Changing a nanobody against a VapC family toxin

The target is a type II toxin-antitoxin system VapC family toxin from Spirochaetaceae, possibly one domain of it: MKYLFDTDSISTLLRSRPPRGLVDRISSVPASDQFISTITILEITYGAYKSPIPHKYLDFLERVVLPRVRVLDFDETAARMAGRIRADREREGRPIAPFDLQIAGIARANGCIVVTGNTRHFEGIAGLETENWIR

The starting nanobody, numbered sequentially along its chain, is: EVQLVESGGGLVQPGGSLRLSCAASGRTSSLFRMGWFRQAPGQEREFVALILLFFGDTDYSDSAKGRFTISRDNAKNTVYLQMNSLKPEDTGVYFCAALGAGPDFGWYWGQGTQVTVSS

Here is the predicted structure of the unmutated complex.
Amino acid sequence: MKYLFDTDSISTLLRSRPPRGLVDRISSVPASDQFISTITILEITYGAYKSPIPHKYLDFLERVVLPRVRVLDFDETAARMAGRIRADREREGRPIAPFDLQIAGIARANGCIVVTGNTRHFEGIAGLETENWIR
Amino acid sequence: EVQLVESGGGLVQPGGSLRLSCAASGRTSSLFRMGWFRQAPGQEREFVALILLFFGDTDYSDSAKGRFTISRDNAKNTVYLQMNSLKPEDTGVYFCAALGAGPDFGWYWGQGTQVTVSS
Repeated sequence: MKYLFDTDSISTLLRSRPPRGLVDRISSVPASDQFISTITILEITYGAYKSPIPHKYLDFLERVVLPRVRVLDFDETAARMAGRIRADREREGRPIAPFDLQIAGIARANGCIVVTGNTRHFEGIAGLETENWIR
Repeated sequence: EVQLVESGGGLVQPGGSLRLSCAASGRTSSLFRMGWFRQAPGQEREFVALILLFFGDTDYSDSAKGRFTISRDNAKNTVYLQMNSLKPEDTGVYFCAALGAGPDFGWYWGQGTQVTVSS
């Protein structure tokens, strides 16, 4: 089982008291089956440089996240899948936020389950499973 | 692998103080969080205090806030819990805990040290 964390899910490790369930699940899954996307790198980097203490968030990425997980690109296959998801969602009257769309495309392209606290954001996307590890 | 060794427990009167120590050894460079949990007989292990190594942020349980102080000595790979104004309800086994990143990801636990607060 391959798992792709969204930004909010993986970022809860930076809380002073991270969710017990999240730590236990990360520990139990082989590191080779754990992923983040380049979207998460973008979002953490953006948040760091908006912060008065960028090094806290950049060091979190470099010292905590990247030594554990692999990084997946928003490549051509992911982009084609995201384009189809976007068109389907607009036809249904249920638009999807751009970063969620890109994460969904990456997950579909790589056969990943999306780990997210916002499972409703991904509801009804064909061939996409989600899990909530934060609760 | 990471090993944690606690010390400093003992018997103390209500209102007294104790200082617990936890020394980490082994692959300690991956540790990003350390702290203390405690367990009274017949109860579940409960959170007391945590510190984010390298960032310095601390967090305390409601019962510890204002009375206990967690601190670190990075040169010795050691964290401390200064416990002041101790009460009988603070009695229990105090466990050091550490959270590792990367290949060593997961919680590591010490053997525990007994703290007894009684008249």

All structures and binding effects here, however plausible, are computed rather than measured.

Round 1 changes the binder's Arg33 to Tyr, in CDR1. Predicted binding is greatly impaired. Arg33 hydrogen bonds to the target's backbone at Leu13, Arg15 and Ser16 and rests against its Ser16 and Pro18. With Tyr, no reliable complex emerges. A long, positively charged side chain suits backbone carbonyls, and a stiff, neutral ring probably cannot serve them.

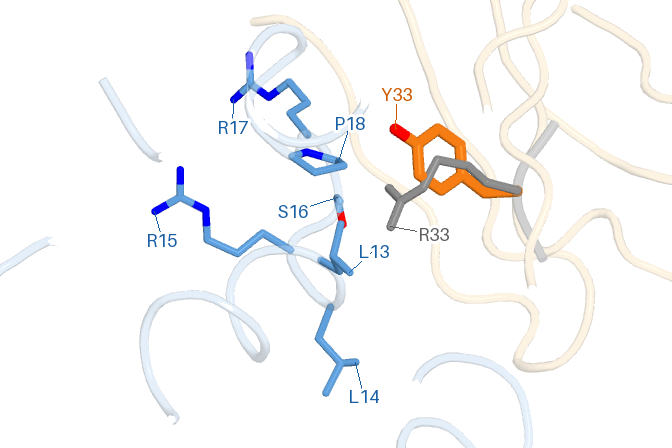
Arg33 to Tyr beside target residues Leu13 to Pro18, with the old side chain gray, the new one orange and the target's residues blue. Only one of the repeated predictions is pictured each time, with dashes for its possible hydrogen bonds; the text counts only contacts that most of the models share.

Round 2 changes Asp57 to Glu in CDR2 and Ala101 to Gly in CDR3. Predicted recognition of the target is much improved over the starting design, and both changes are carried forward. Glu57 keeps the salt bridge to target Lys56, while Gly101 only grazes target Val64, which Ala101 packed against. The binder's Leu52 and Phe54 now also meet Lys56, Leu52 reaches target Leu14, and Arg33 leaves target Pro18. The longer acid or the more flexible loop may improve the fit, but neither can be credited alone.

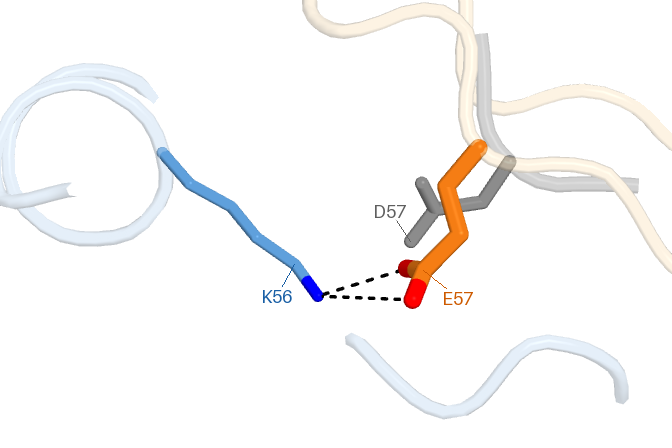
Asp57 to Glu, with target Lys56.

Round 3 changes Phe54 to Leu in CDR2. In terms of predicted binding, this is a large step backward from the best design so far. The Phe ring lies along a target helix, against Lys56, Asp59, Phe60 and Arg63, whereas the Leu variant cannot be placed with confidence. Leu is also hydrophobic, so the ring's broad, flat face is probably what matters.

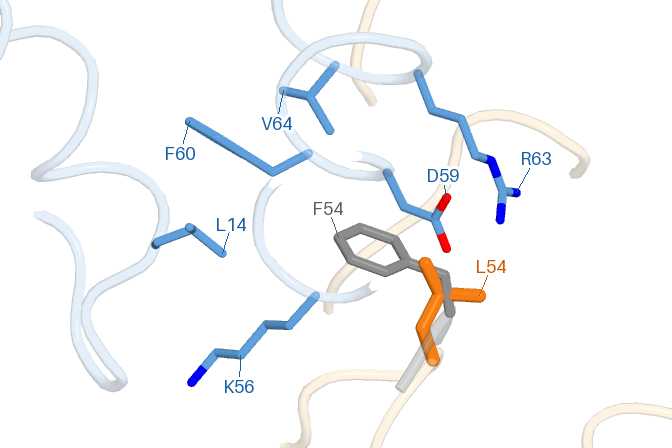
Phe54 to Leu, with target Lys56, Asp59, Phe60 and Arg63.

Round 4 changes Glu57 to Asn. The variant is predicted to lower affinity sharply. Glu57 forms a salt bridge with target Lys56, and with neutral Asn the binding mode becomes uncertain. Since Asp, of similar size to Asn, also makes that bridge, the missing charge is the likely cause.

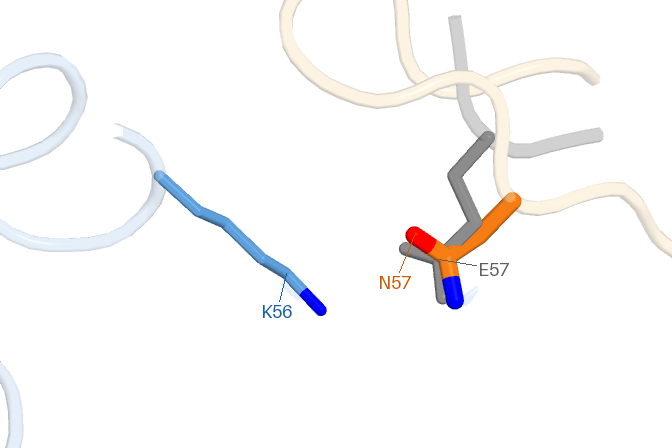
Glu57 to Asn, with target Lys56.

Round 5 changes Leu99 to Met in CDR3. The computation gives much weaker binding. Leu99 packs against target Val23, and the Met variant finds no convincing fit. A compact, branched side chain may suit this spot better than a flexible one, though that contact hardly explains so large a loss.

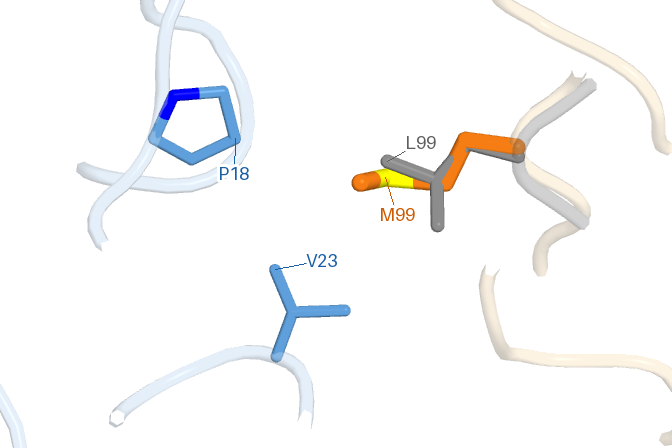
Leu99 to Met, with target Pro18 and Val23.

Round 6 changes Phe32 to Leu in CDR1. The predicted verdict is strongly detrimental. Phe32 rests on target Val64, and with Leu no dependable complex forms in the model. The smaller side chain may leave this hydrophobic contact underfilled or give the binder's loop less support.

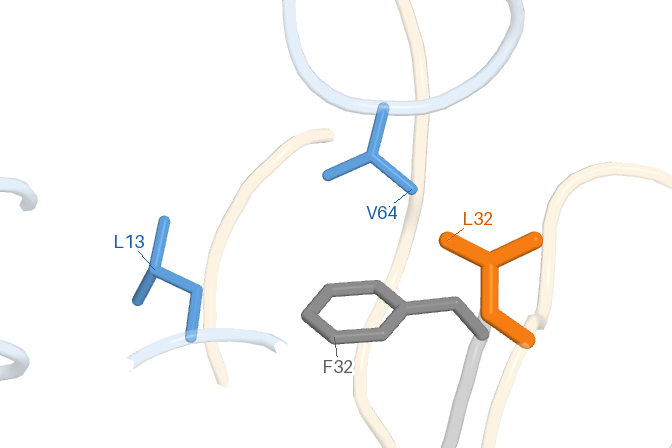
Phe32 to Leu, with target Leu13 and Val64.

Round 7 changes Phe105 to Leu in CDR3. Predicted binding is impaired. Phe105 sits among the target's Leu13, Val23, Ile26, Ser27 and Arg68, with a backbone hydrogen bond to Ser27. Leu still touches Ile26, Ser27 and Arg68 but loses that bond and no longer reaches Leu13 or Val23. Nearby, binder Pro103 trades its backbone hydrogen bond to Arg68 for packing on target Pro67. Leu seems too small to fill this largely hydrophobic pocket.

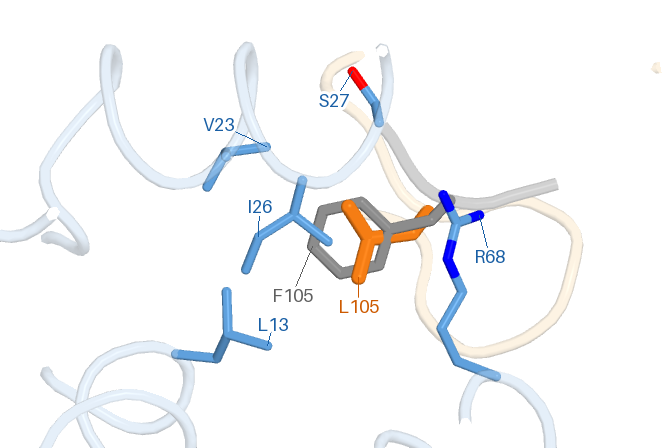
Phe105 to Leu, with target Leu13, Val23, Ile26, Ser27 and Arg68.

Round 8 changes Gly102 to Pro in CDR3. Predicted recognition is far poorer than in the best design so far. The Gly102 backbone hydrogen bonds to target Arg68, while the Pro variant has no well-defined placement. Proline restricts the backbone and removes its amide hydrogen, which probably prevents the loop from taking the shape it needs.

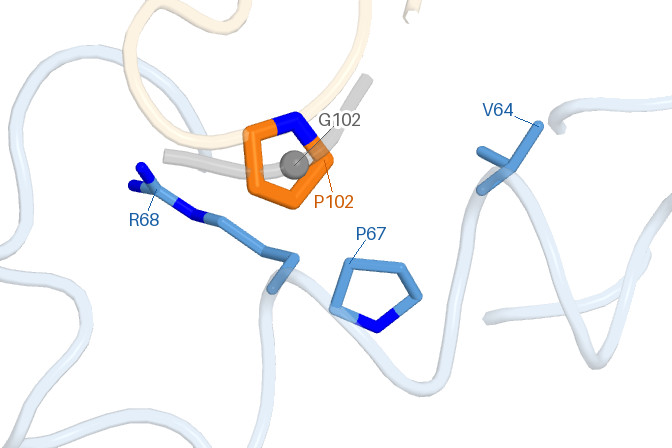
Gly102 to Pro, with target Val64, Pro67 and Arg68.

Round 9 changes Arg33 to Lys and, in CDR3, Trp107 to Tyr. In predicted binding, the pair is neither a clear gain nor a clear loss, and it is not kept. Lys33 bonds to the target backbone at Leu13 and Arg15, where Arg33 now uses Leu14 and Arg15, but gives up the packing on Ser16. Tyr107 meets target Val23 as Trp did. Elsewhere, gains such as binder Ser29 bonding to target Arg63 accompany losses such as the bond from binder Gly102 to target Arg68. Lys probably serves because it retains length and positive charge.

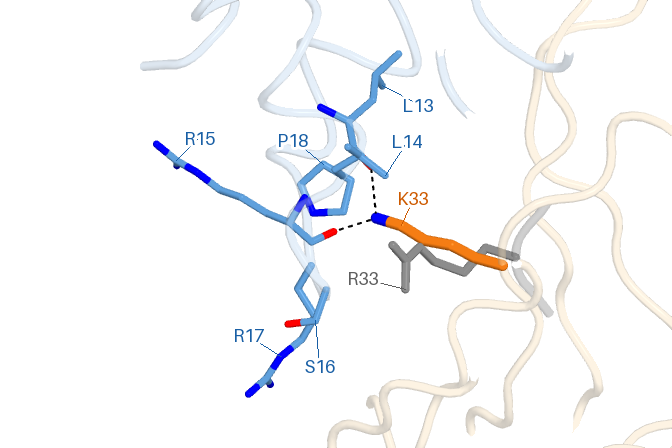
Arg33 to Lys, with target residues Leu13 to Pro18.

Round 10 changes Leu52 to Phe in CDR2. This variant is predicted to lower affinity. Leu52 touches target Leu14 and Lys56, but Phe keeps only Leu14. The binder's Phe54 also slips off target Lys56 and Asp59, and its Arg33 loses the bond to Leu14. The ring appears to unsettle its neighbors without adding an interaction of its own.

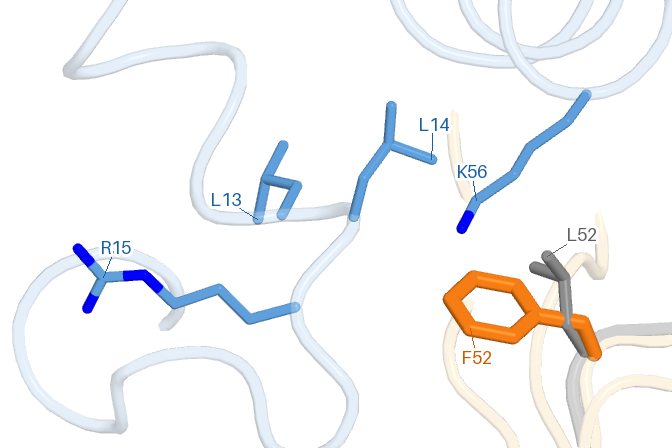
Leu52 to Phe, with target Leu14 and Lys56.

Round 11 changes Trp107 to Tyr on its own. Weaker binding is computed. Either ring packs on target Val23, but with Tyr, binder Arg33 loses its contacts with target Leu14 and Ser16, and binder Leu52 leaves Leu14. Gains elsewhere, including binder Phe32 on target Leu13, do not make up for this. The smaller ring may seat the nanobody differently. Comparison with round 9 suggests that Lys33 offsets the cost there.

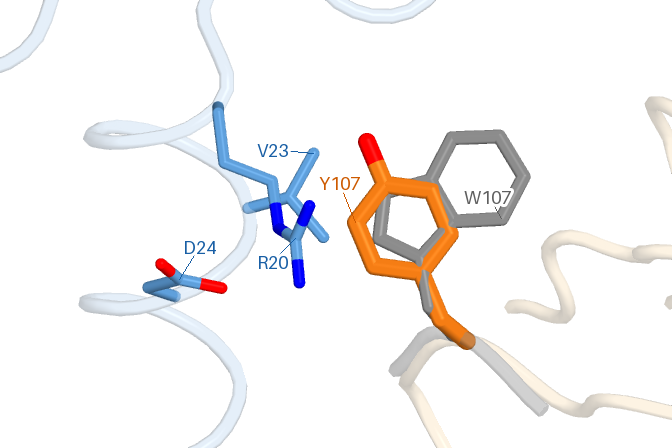
Trp107 to Tyr, with target Arg20, Val23 and Asp24.

Round 12 changes Phe54 to Leu and Phe105 to Tyr. The pair is judged highly detrimental in the prediction. The original rings cover the target's Lys56 to Arg63 helix and the pocket around its Ile26, and the variant yields no trustworthy complex. Leu54 alone already does comparable harm, so the effect of the added hydroxyl at 105 cannot be read.

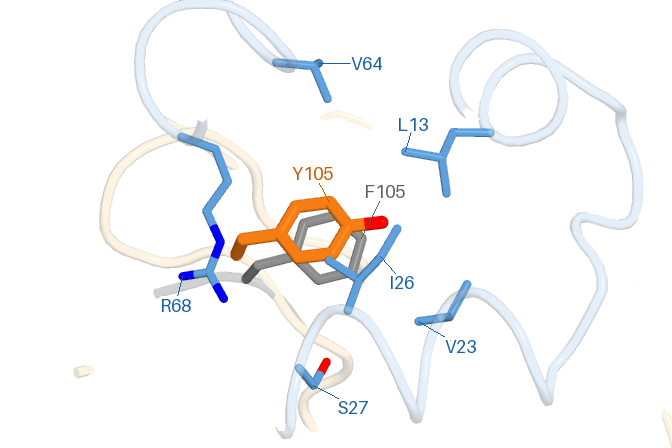
Phe105 to Tyr, with target Leu13, Val23, Ile26 and Arg68.

Round 13 changes Phe105 to Gln. Predicted binding is severely impaired. Where Phe nestles against target Leu13, Val23 and Ile26, Gln offers a polar amide, and the model no longer settles on a complex. The milder loss with Leu suggests that this pocket needs hydrophobic character as well as bulk.

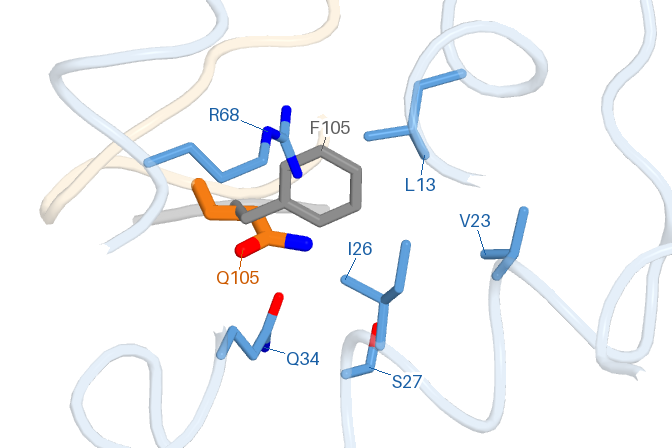
Phe105 to Gln, with target Leu13, Val23, Ile26 and Arg68.

Round 14 changes Phe54 to Leu and Leu99 to Pro. Recognition is predicted to be far poorer than in the best design so far. The changes replace the ring beside target Phe60 and the side chain on target Val23, leaving no credible arrangement. Proline could distort CDR3, but Leu54 is enough to account for the result.

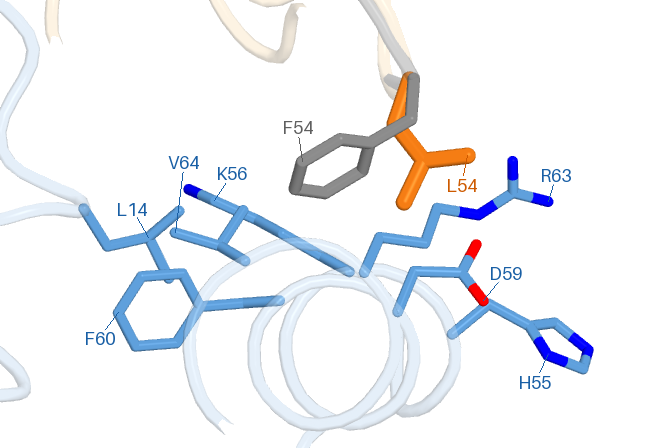
Phe54 to Leu, laid onto the earlier design's pose, with target Lys56, Asp59, Phe60 and Arg63.

Round 15 changes Leu52 to Tyr. In terms of predicted binding, this is an improvement over the best design so far, and it is kept. Tyr preserves the packing on target Leu14 and Lys56 and adds a hydrogen bond to the Lys56 backbone. Binder Phe54 trades Lys56 for target Val64, binder Ser29 bonds to target Arg63, and binder Arg33 regains target Pro18. Since Phe at 52 does worse than Leu, the benefit probably comes from the hydroxyl anchoring the ring.

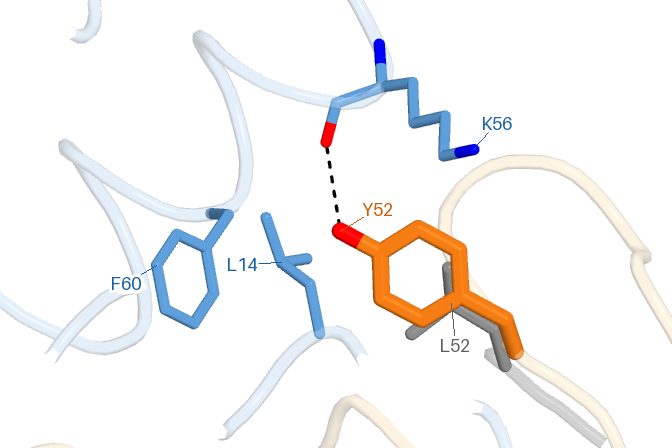
Leu52 to Tyr, with target Leu14, Lys56 and Phe60.

Round 16 changes Gly100 to Ser in CDR3. The variant is predicted to enhance affinity and becomes the best design so far. Neither residue touches the target consistently, so contacts do not explain the gain. Ser may steady the loop.

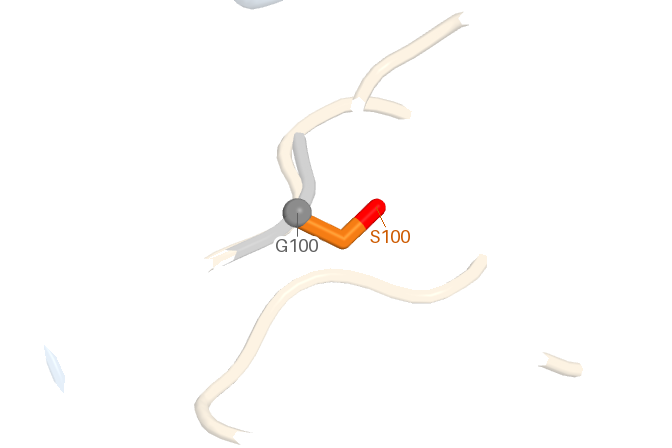
Gly100 to Ser, with no target residue close enough to be drawn.

Round 17 changes Gly106 to Val in CDR3. Computed binding is much weaker. Gly106 only brushes target Val23 and Ser27, and with Val the nanobody's placement is in doubt. A branched side chain may crowd that helix or bend the backbone next to binder Phe105.

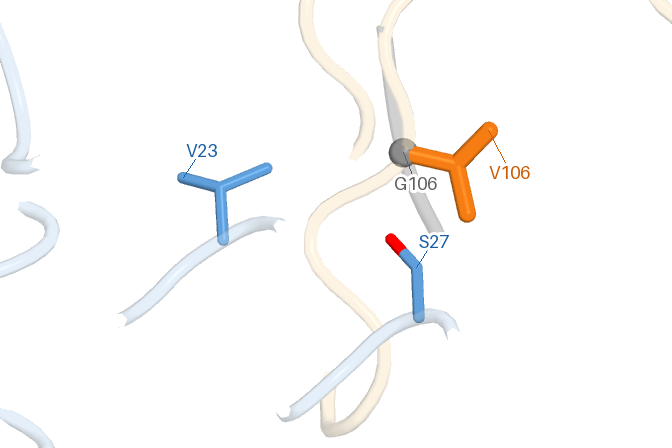
Gly106 to Val, laid onto the earlier design's pose, with target Val23 and Ser27.

Round 18 changes Arg33 to Asn. The prediction rates it very detrimental. Arg33 bonds to the target backbone at Leu14 and Arg15 and lies against its Ser16 and Pro18, while Asn gives no reliable complex. Asn can donate hydrogen bonds but is short and neutral. Together with Tyr and Lys, this points to a need for reach and positive charge.

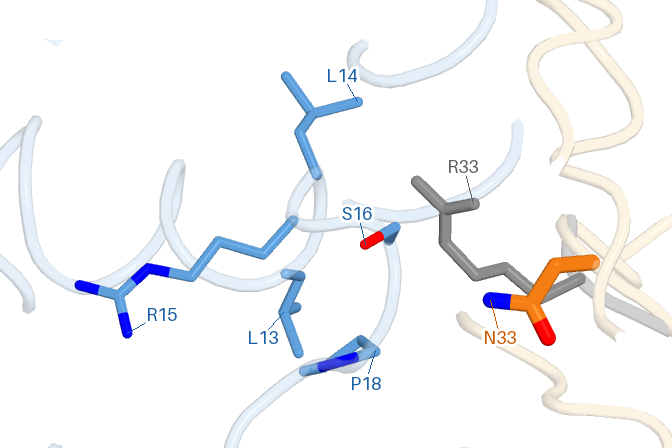
Arg33 to Asn, laid onto the earlier design's pose, with target Leu14, Arg15, Ser16 and Pro18.

The best design overall is that of round 16, carrying Leu52 to Tyr, Asp57 to Glu, Gly100 to Ser and Ala101 to Gly. It is predicted to bind far better than the start, with a confidently modelled interface. Its sequence is: EVQLVESGGGLVQPGGSLRLSCAASGRTSSLFRMGWFRQAPGQEREFVALIYLFFGETDYSDSAKGRFTISRDNAKNTVYLQMNSLKPEDTGVYFCAALSGGPDFGWYWGQGTQVTVSS

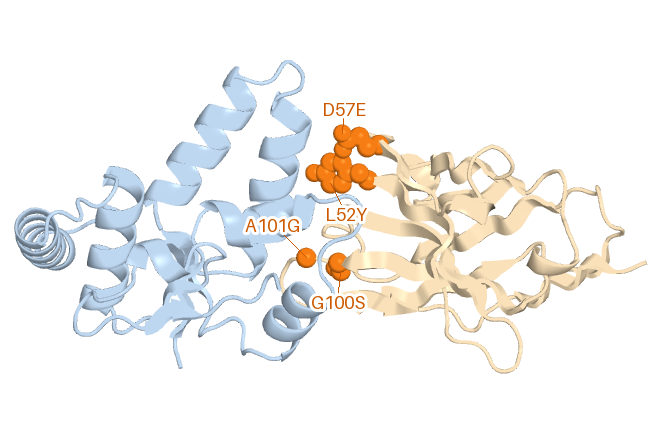
The whole final complex, with the target pale blue, the binder pale orange and the side chains that differ from the start as orange spheres.

Against this target, the predictions favor large aromatic side chains on the binder: Phe105 in the pocket of target Leu13, Val23 and Ile26, Phe54 along the helix around target Phe60, Phe32 on target Val64, and Trp107 with the branched Leu99 on target Val23. They favor a long, positive side chain at binder position 33 for the target backbone near Arg15, an acid at 57 for target Lys56, and Tyr at 52 to both pack and hydrogen bond there. In CDR3, they favor Ser at 100 and Gly at 102 and 106. They argue against shrinking the aromatic anchors, neutralizing 33 or 57, and placing Phe at 52, Met at 99, Gln at 105, or Pro and Val in place of those glycines.